Student: The target is a 4Fe-4S ferredoxin-type domain-containing protein from Bacteroidota.

Target sequence: MIKKRYILNFPPQSGDKAFTYHLVKEYDIRINILKAEVYPGKRGSLLLELQGKKENIEKGVEYIKSHKITCESLDKRIRWKEEKCIDCGNCTAVCFAGALNMDKQSWELEFDKSKCVVCELCIPACPLNLFEIDFR

Starting minibinder: SREELRVKRRLLRIMRQYVQAESPADVRRVERANRAEIQRIRMEMVPIYQREGAEELLRMMFIFKQAARAFRRDPKSRRARELYMELERMLQ

Folding the sequences together gives this model.
């Protein structure tokens, strides 16, 4: 059982208003609505949290997309509390993607988020616990 | 703690060398001369923080880094000197 968050965007005339029923009944997905902006005749949006088996959530997402509803996973990313970092460098030893490096002149830690593949290895490597998963 | 205070004093002693720098080459010389000591300080801070929570020590290290960056950019920077004075205040 896993939990994943999705942003759904509806065209003004989306045809299947019972998609949540189908997700629950057909795919055994628990749905929690975290935010909703839905207006008659306008584009709507929902922020949903889906809980269920991984393969069922994947099938449910395909079902949603088949009805011309956009369904985007919230991007997982690594957040670094730079202001508390002492530049010990432990995380660079496990960052195989090269997103975390020591600057050769200052010997300060630099984090290039564009190179990060969200492998999460840096989280246990930091003795001050300065890395965490962020959903946005 | 006495350990926390000793670390703060060592950081400030290094920063006082930055204050004496007159050129970018002087700053690089100060940094090269102190690289090993700064790394020892970094390693010593970990157990102090884990044992005591030492949030002020982490804040002092952050301000030290900002000051070092400012001196690297311009050794005569007003910003660099303001950051240095804040480090002095934190030792009191």
């Amino acid at each position: 059982m896993i939990k994943k968050r999705y942003i759904l965007n509806f065209p003004p005339q989306s045809g299947d208003k019972a998609f949540t029923y189908h997700l629950v009944k057909e795919y055994d997905i628990r749905i929690n609505i975290l935010k909703a902006e839905v207006y008659p005749g306008k584009r709507g949006s929902l922020l949903l949290e889906l809980q269920g088996k991984k393969e069922n959530i994947e099938k449910g997402v395909e079902y949603i997309k088949s009805h011309k509803i956009t369904c985007e996973s919230l991007d997982k990313r690594i957040r670094w509390k730079e202001e508390k970092c002492i530049d010990c460098g432990n995380c660079t030893a496990v960052c195989f993607a090269g997103a975390l490096n020591m600057d050769k002149q200052s010997w300060e830690l630099e984090f290039d988020k564009s190179k990060c593949v969200v492998c999460e290895l840096c989280i246990p490597a930091c003795p001050l616990n300065l890395f965490e998963i962020d959903f946005r | 703690s006495r350990e926390e205070l000793r670390v703060k004093r060592r950081l400030l002693r290094i920063m006082r060398q930055y204050v004496q720098a007159e050129s970018p080459a002087d700053v690089r010389r100060v940094e090269r001369a102190n690289r090993a000591e700064i790394q020892r300080i970094r390693m010593e801070m970990v157990p102090i923080y884990q044992r005591e929570g030492a949030e002020e020590l982490l804040r002092m290290m952050f301000i030290f880094k900002q000051a070092a960056r400012a001196f690297r950019r311009d050794p005569k920077s007003r910003r660099a000197r303001e950051l240095y004075m804040e480090l002095e205040r934190m030792l009191q």

Tutor: None of these binders has been made or tested, so every structure and binding effect here is a prediction.

Student: What does R28->H/R42->Y/E55->R do to the starting binder?

Tutor: Predicted affinity decreases, and the variant cannot be placed reliably. In the starting design, R42 on helix 2 forms a salt bridge with target D87 and hydrogen bonds to the backbone of I86 and W107. Tyrosine lacks that charge, while arginine at 55 could repel target K84, the partner of E55. R28 only grazes target Q105. The start remains our reference, the best design so far.

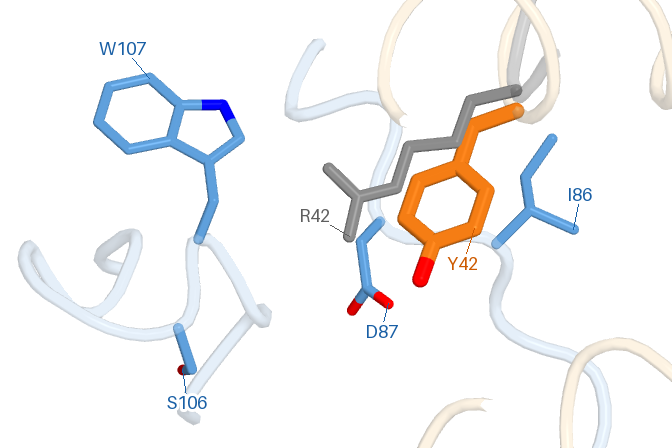
R42->Y is overlaid on the earlier pose near target I86, D87 and W107, with the old side chain gray, the new one orange and target residues blue. Each close-up shows one of several predicted models, with close polar atoms joined by dashes; a bond that most other predictions lack is treated as absent in the text.

Student: How about E31->Q/K65->P?

Tutor: Predicted affinity is lower, again without a dependable pose. Binder K65, on helix 3, pairs with target D87 and hydrogen bonds to the C85 backbone. Proline can do neither and tends to disrupt helices, so it seems a likelier cause than the change at binder 31, which only brushes target Q105.

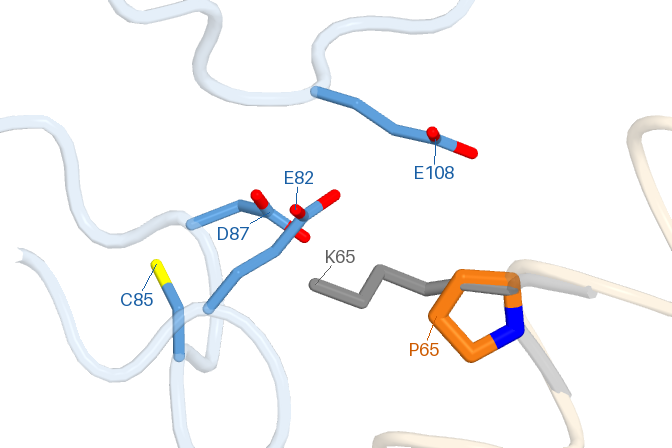
K65->P is overlaid on the earlier pose beside target C85, D87 and E108.

Student: And M43->V/Q50->W/M61->I?

Tutor: These are predicted to be tolerated, with essentially no change. Binder W50 lies against target P127 and hydrogen bonds to its backbone, where glutamine hardly reached. However, binder I61 gives up methionine's contact with target I86 and only skims C85. Gain and loss may cancel, and position 43 stays off the interface. The reference is unchanged.

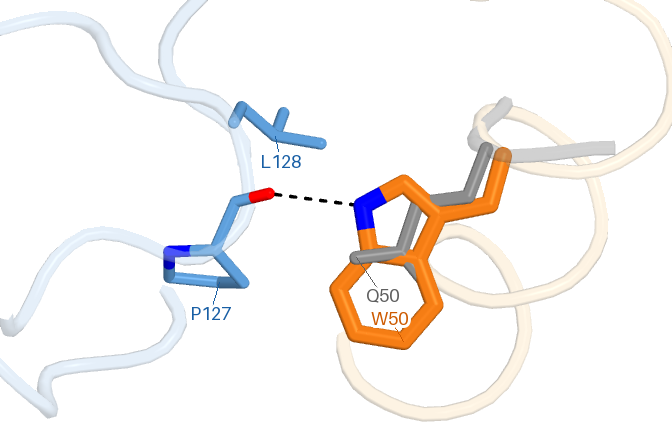
Q50->W is shown with target P127 and L128.

Student: What happens with E31->M/M61->Y?

Tutor: Predicted affinity increases greatly. Where binder M61 touched only I86, tyrosine spreads over target C85, I86 and D87 and hydrogen bonds to D87. A ring with a polar tip seems well suited to this loop, where a hydrophobic residue neighbors an acidic one. Binder M31 also settles against target Q105, so the credit may be shared. Binder V46 gains contact with I86 as R42 loses it. Both substitutions enter the new reference.

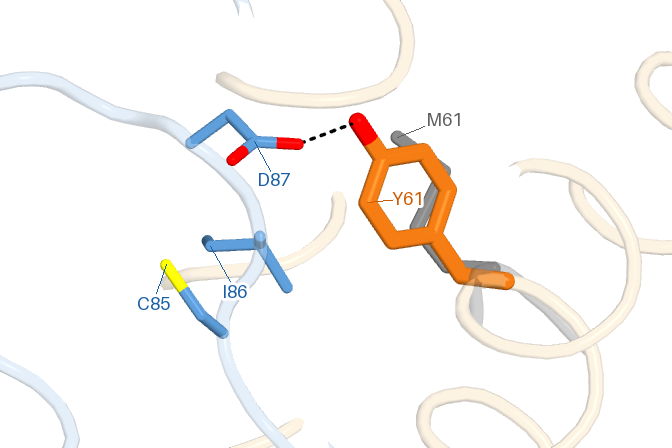
M61->Y is shown with target C85, I86 and D87.

Student: What does M31->E/L58->F/F62->H do from there?

Tutor: It is predicted to be damaging, despite new hydrogen bonds from binder E31 to target Q105 and from H62 to the backbone of target E83 and C85. On helix 3, F58 trades leucine's contact with target K84 for I86. Binder E55 loses its salt bridge to K84, and K65 its bond to C85. Those losses may outweigh the gains, and the reference stands.

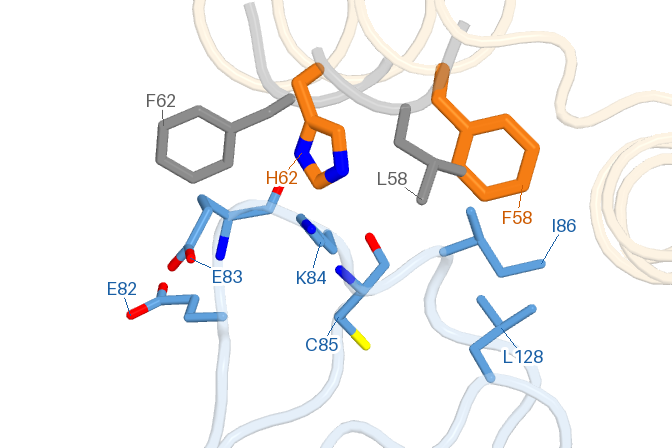
L58->F and F62->H are shown with target E83, K84, C85, I86 and L128.

Student: What about V46->F/Y49->V/F62->K?

Tutor: This variant has lower predicted affinity. Binder F46 meets the same target residues as valine, I86, P127 and L128, while V49 still reaches L128 and K62 stays by E83. Elsewhere, binder L58 leaves L128, K65 loses its bond to target C85, and R72 its salt bridge to target E108. Changing side-chain sizes over this hydrophobic patch may disturb the fit of helix 3.

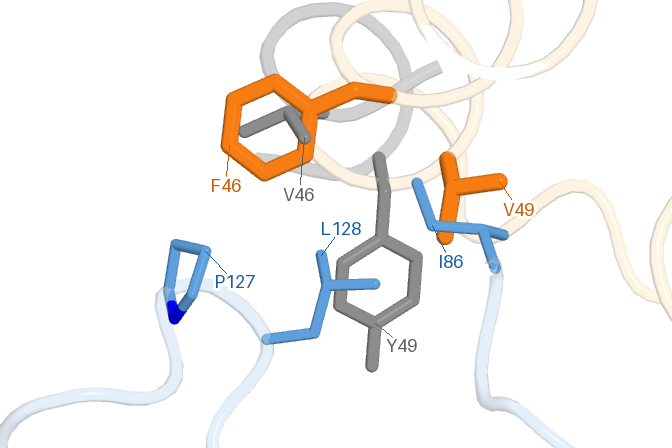
V46->F and Y49->V are shown with target I86, P127 and L128.

Student: And P24->L/Y49->L/F62->R?

Tutor: Predicted affinity is higher. Binder L49 touches both I86 and L128 of the target, whereas tyrosine reached only L128. R62 hydrogen bonds to the target E83 backbone, which phenylalanine's ring cannot do, and puts positive charge near acidic residues. L24 is away from the interface but may favor its helix. Binder R35 also gains contact with target W107, and Y61 a bond to the I86 backbone, although the E55 salt bridge goes. No single substitution can claim the gain, and all three join the reference.

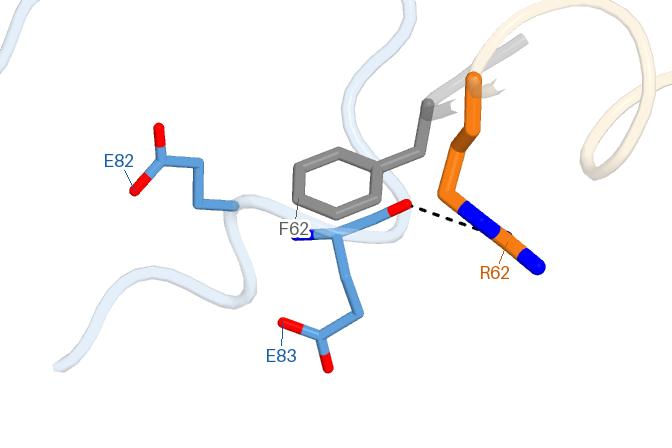
F62->R is shown with target E82 and E83.

Student: How does R35->F/K65->H fare?

Tutor: Predicted affinity decreases sharply. Binder F35 rests against target W107, as arginine did. H65 hydrogen bonds to target E108 but lacks lysine's salt bridge to D87. Histidine is shorter and mostly neutral, so the lost charge pairing is a plausible cause.

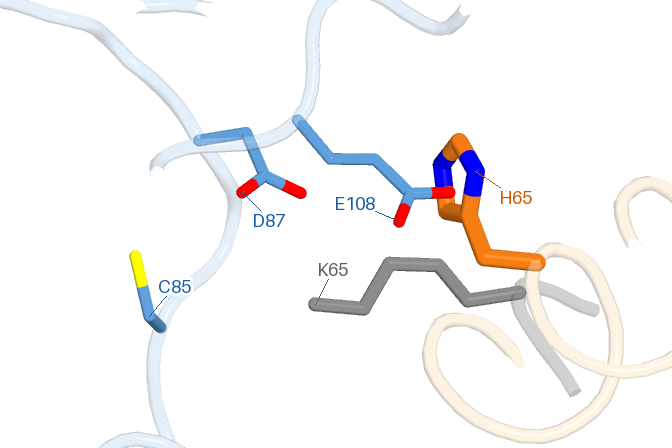
K65->H is shown with target C85, D87 and E108.

Student: What comes of R42->L/L58->V/R69->A?

Tutor: Predicted affinity is far lower. Binder L42 retains contact with target I86 but loses D87 and the backbone bond to W107. A69 cannot replace arginine's salt bridge to target E108, while V58 still meets K84. Removing positive charges from an acidic surface probably accounts for much of the drop.

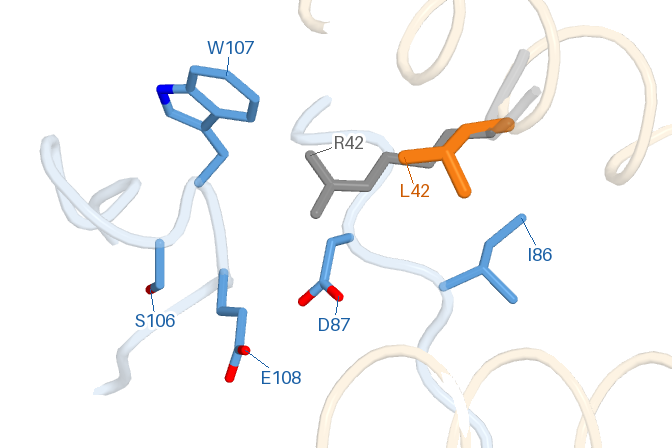
R42->L is shown with target I86, D87, W107 and E108.

Student: And R35->K/R62->Y/K65->V?

Tutor: The combination is predicted to be damaging. Binder K35 preserves the contact with target W107, but Y62 lies against target E83 without arginine's backbone bond. V65 loses the D87 salt bridge and scarcely reaches E108. Both losses suggest that this face of helix 3 benefits from long, polar side chains.

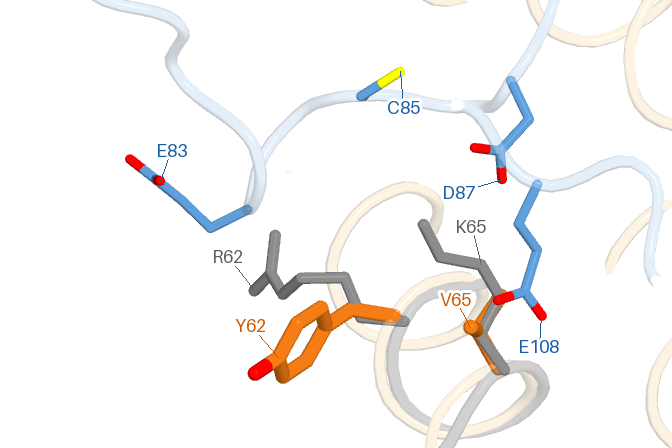
K65->V and R62->Y are shown with target E83, D87 and E108.

Student: What about Q50->E/Y61->L/R69->Q?

Tutor: There is a large decrease in predicted affinity. Binder L61 still touches target I86 but, with no hydroxyl, forfeits tyrosine's hydrogen bonds to I86 and D87. E50 loses the bond that glutamine makes in the reference to the target P127 backbone, and Q69 replaces the E108 salt bridge with a neutral hydrogen bond. Binder R62 also leaves target E83. Any of these could contribute.

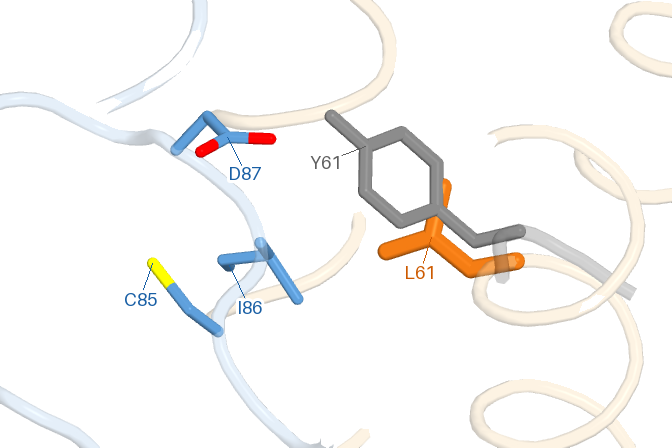
Y61->L is shown with target C85, I86 and D87.

Student: What does R42->W/K65->E do?

Tutor: Predicted affinity is much lower, and no trustworthy pose emerges. In the reference, both binder residues approach target D87 with a positive charge. Tryptophan brings a bulky neutral ring, and glutamate would probably be repelled by target D87 and E108.

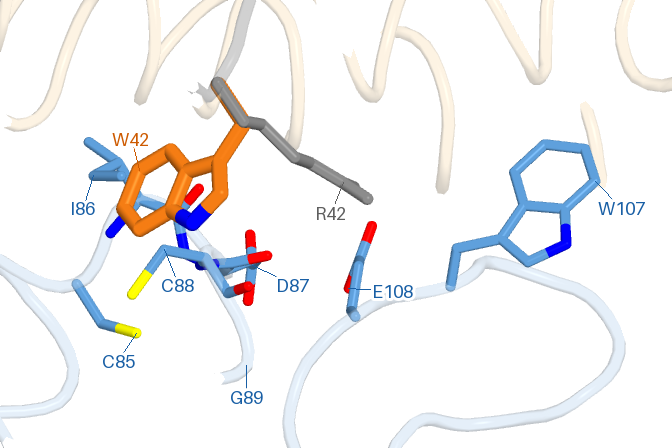
R42->W is overlaid on the earlier pose near target I86, D87, W107 and E108.

Student: And R35->F/R42->L/M45->F?

Tutor: This is predicted to be strongly damaging. Binder F35 and F45 keep their predecessors' partners, target W107 and I86 respectively. L42 again loses D87 and the W107 backbone bond, and binder Y61 loses its bond to I86. Hydrophobic contact apparently cannot replace those polar links, though leucine's share of the damage is not isolated.

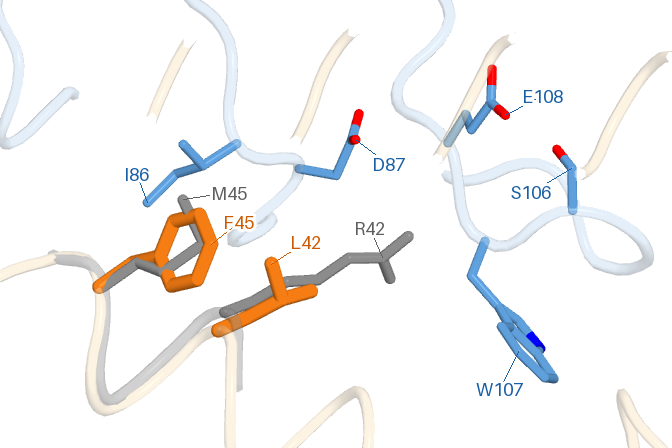
R42->L and M45->F are shown with target I86, D87 and W107.

Student: How about E4->D/Q39->R/R42->K?

Tutor: These substitutions are predicted to be advantageous. Binder K42 keeps the positive charge and the bond to the target W107 backbone. It gives up arginine's contact with I86 but adds a bond to the D87 backbone, so the compact amino group may fit better here. D4 on helix 1 has no lasting target contact, nor does R39, where glutamine grazed W107. Lysine is the likeliest contributor, though R39 could add longer-range attraction. This variant becomes the reference.

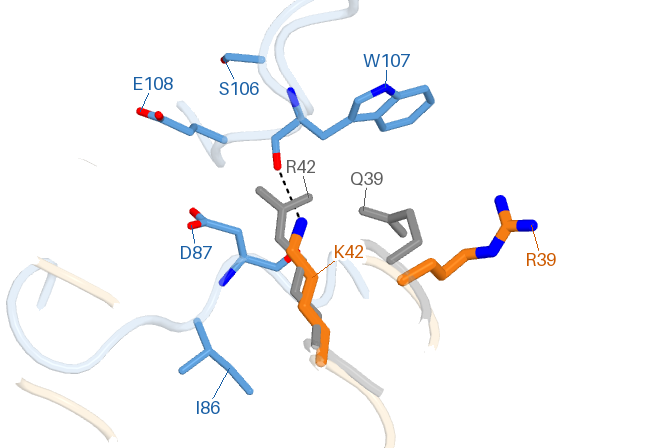
R42->K and Q39->R are shown with target I86, D87, W107 and E108.

Student: What happens with R62->Q/P75->A/R78->E?

Tutor: Predicted affinity is about the same. Binder Q62 keeps the backbone bond to target E83 and adds one to C85, suggesting that position 62 can manage without a charge. Binder positions 75, in a loop, and 78, on helix 4, stay clear of the target. The substitutions are not carried forward.

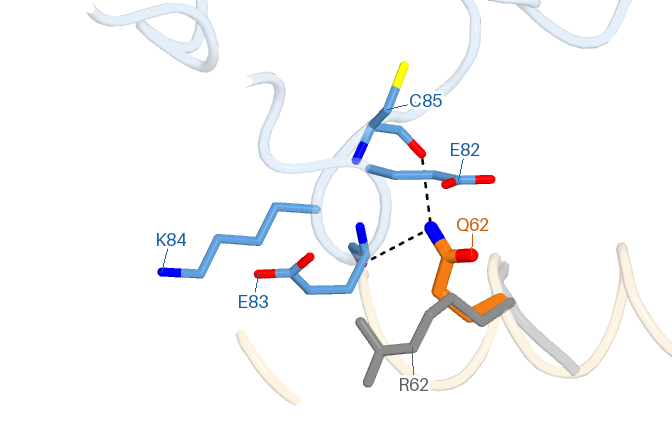
R62->Q is shown with target E83, K84 and C85.

Student: And K42->E/K65->L/R72->M?

Tutor: Predicted affinity decreases steeply, leaving the binding mode uncertain. Glutamate at binder 42 cannot donate lysine's backbone hydrogen bonds and would bring negative charge toward target D87. L65 removes the charge that paired with that same aspartate. Binder R72 only brushes target S106 in the reference, so its replacement probably matters less.

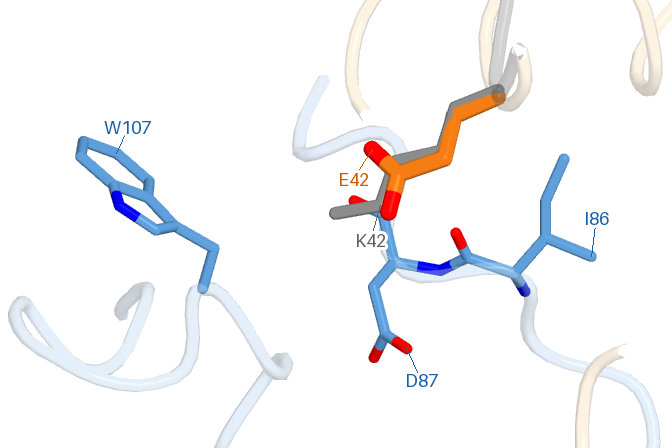
K42->E is overlaid on the earlier pose beside target I86, D87 and W107.

Student: What about L49->S/Y61->E/K65->Q?

Tutor: The variant is predicted to be severely damaging and has no reliable placement. Serine is small and polar for binder 49, where leucine covers target I86 and L128. E61 replaces the tyrosine ring with an acid near target D87, and Q65 cannot form a salt bridge. Both hydrophobic fit and charge matching probably suffer.

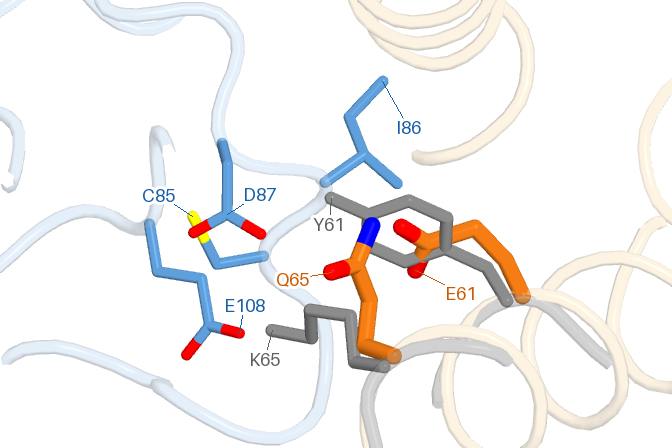
Y61->E and K65->Q are overlaid on the earlier pose near target I86, D87 and E108.

Student: How does V46->L/L58->A/K65->M fare?

Tutor: Predicted affinity is far lower, with the pose unresolved. In the reference, binder V46 rests on target P127 and L58 on target K84. Leucine might crowd the first site and alanine underfill the second. Methionine has roughly lysine's reach at 65, but no charge for target D87. Their separate effects cannot be told apart.

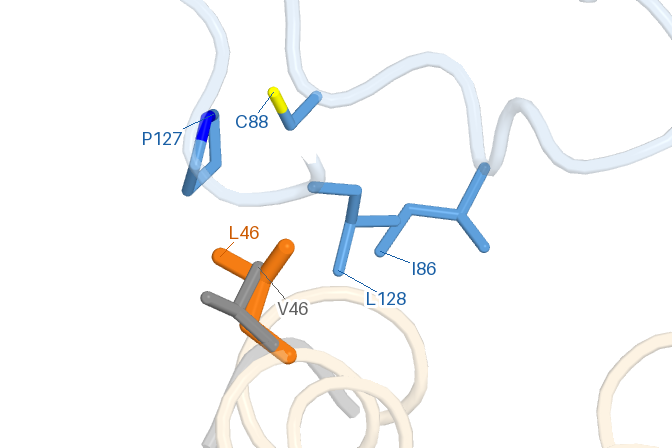
V46->L is shown with target I86, P127 and L128.

Student: And K42->R/M45->L/Y61->N?

Tutor: Predicted affinity decreases substantially, and no convincing complex forms. Arginine at binder 42 served in earlier references, so it is unlikely to explain this alone. Leucine might fit target I86 less well than the flexible M45. The stronger suspect is N61, which is polar but probably too short to reproduce tyrosine's hold on target I86 and D87.

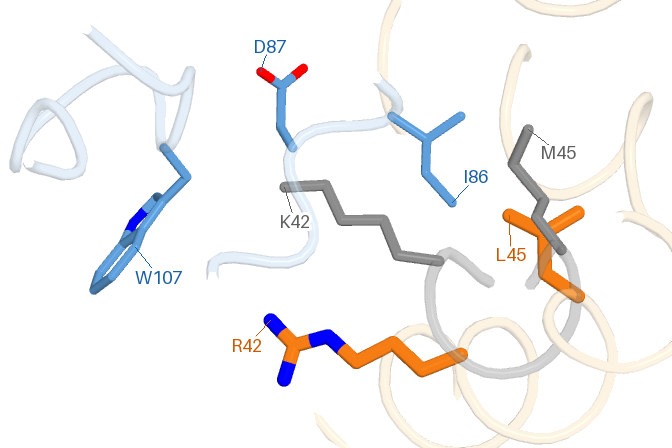
K42->R and M45->L are overlaid on the earlier pose near target I86, D87 and W107.

Student: Which design is best overall?

Tutor: The reference carrying E4->D/P24->L/E31->M/Q39->R/R42->K/Y49->L/M61->Y/F62->R. Its predicted affinity is far higher than the start's, and its interface is modelled with confidence.

Final sequence: SREDLRVKRRLLRIMRQYVQAESLADVRRVMRANRAEIRRIKMEMVPILQREGAEELLRMYRIFKQAARAFRRDPKSRRARELYMELERMLQ

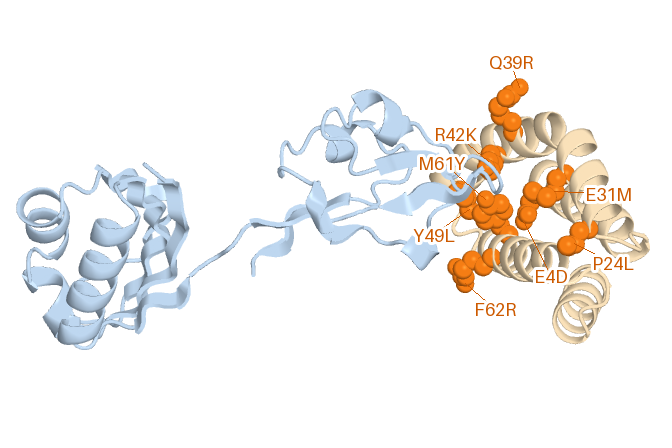
The final complex has the target in pale blue, the binder in pale orange and the side chains that differ from the start as orange spheres.

Student: So what does this target want from a binder?

Tutor: The predictions favor helices 2 and 3 converging on target I86 and D87, with tyrosine at binder 61 both covering and hydrogen bonding to those residues. Around it they favor positive side chains: lysine or arginine at 42 for the W107 backbone and D87, with lysine in the best design, K65 for D87, and R69 for E108.

The target's I86, P127 and L128 suit moderately sized hydrophobic residues, here binder M45, V46 and L49, with L58 alongside against target K84. At the edges, the predictions favor hydrogen-bond donors: arginine or glutamine at binder 62 for the E83 backbone, and Q50 for the P127 backbone. Binder R35 lies against target W107.

They disfavor acids facing D87 or E108, proline within helix 3, neutral replacements at 42, 65 or 69, and smaller residues in place of Y61. Because the substitutions come in groups, these preferences are inferences, best supported where a position shows the same pattern across several variants.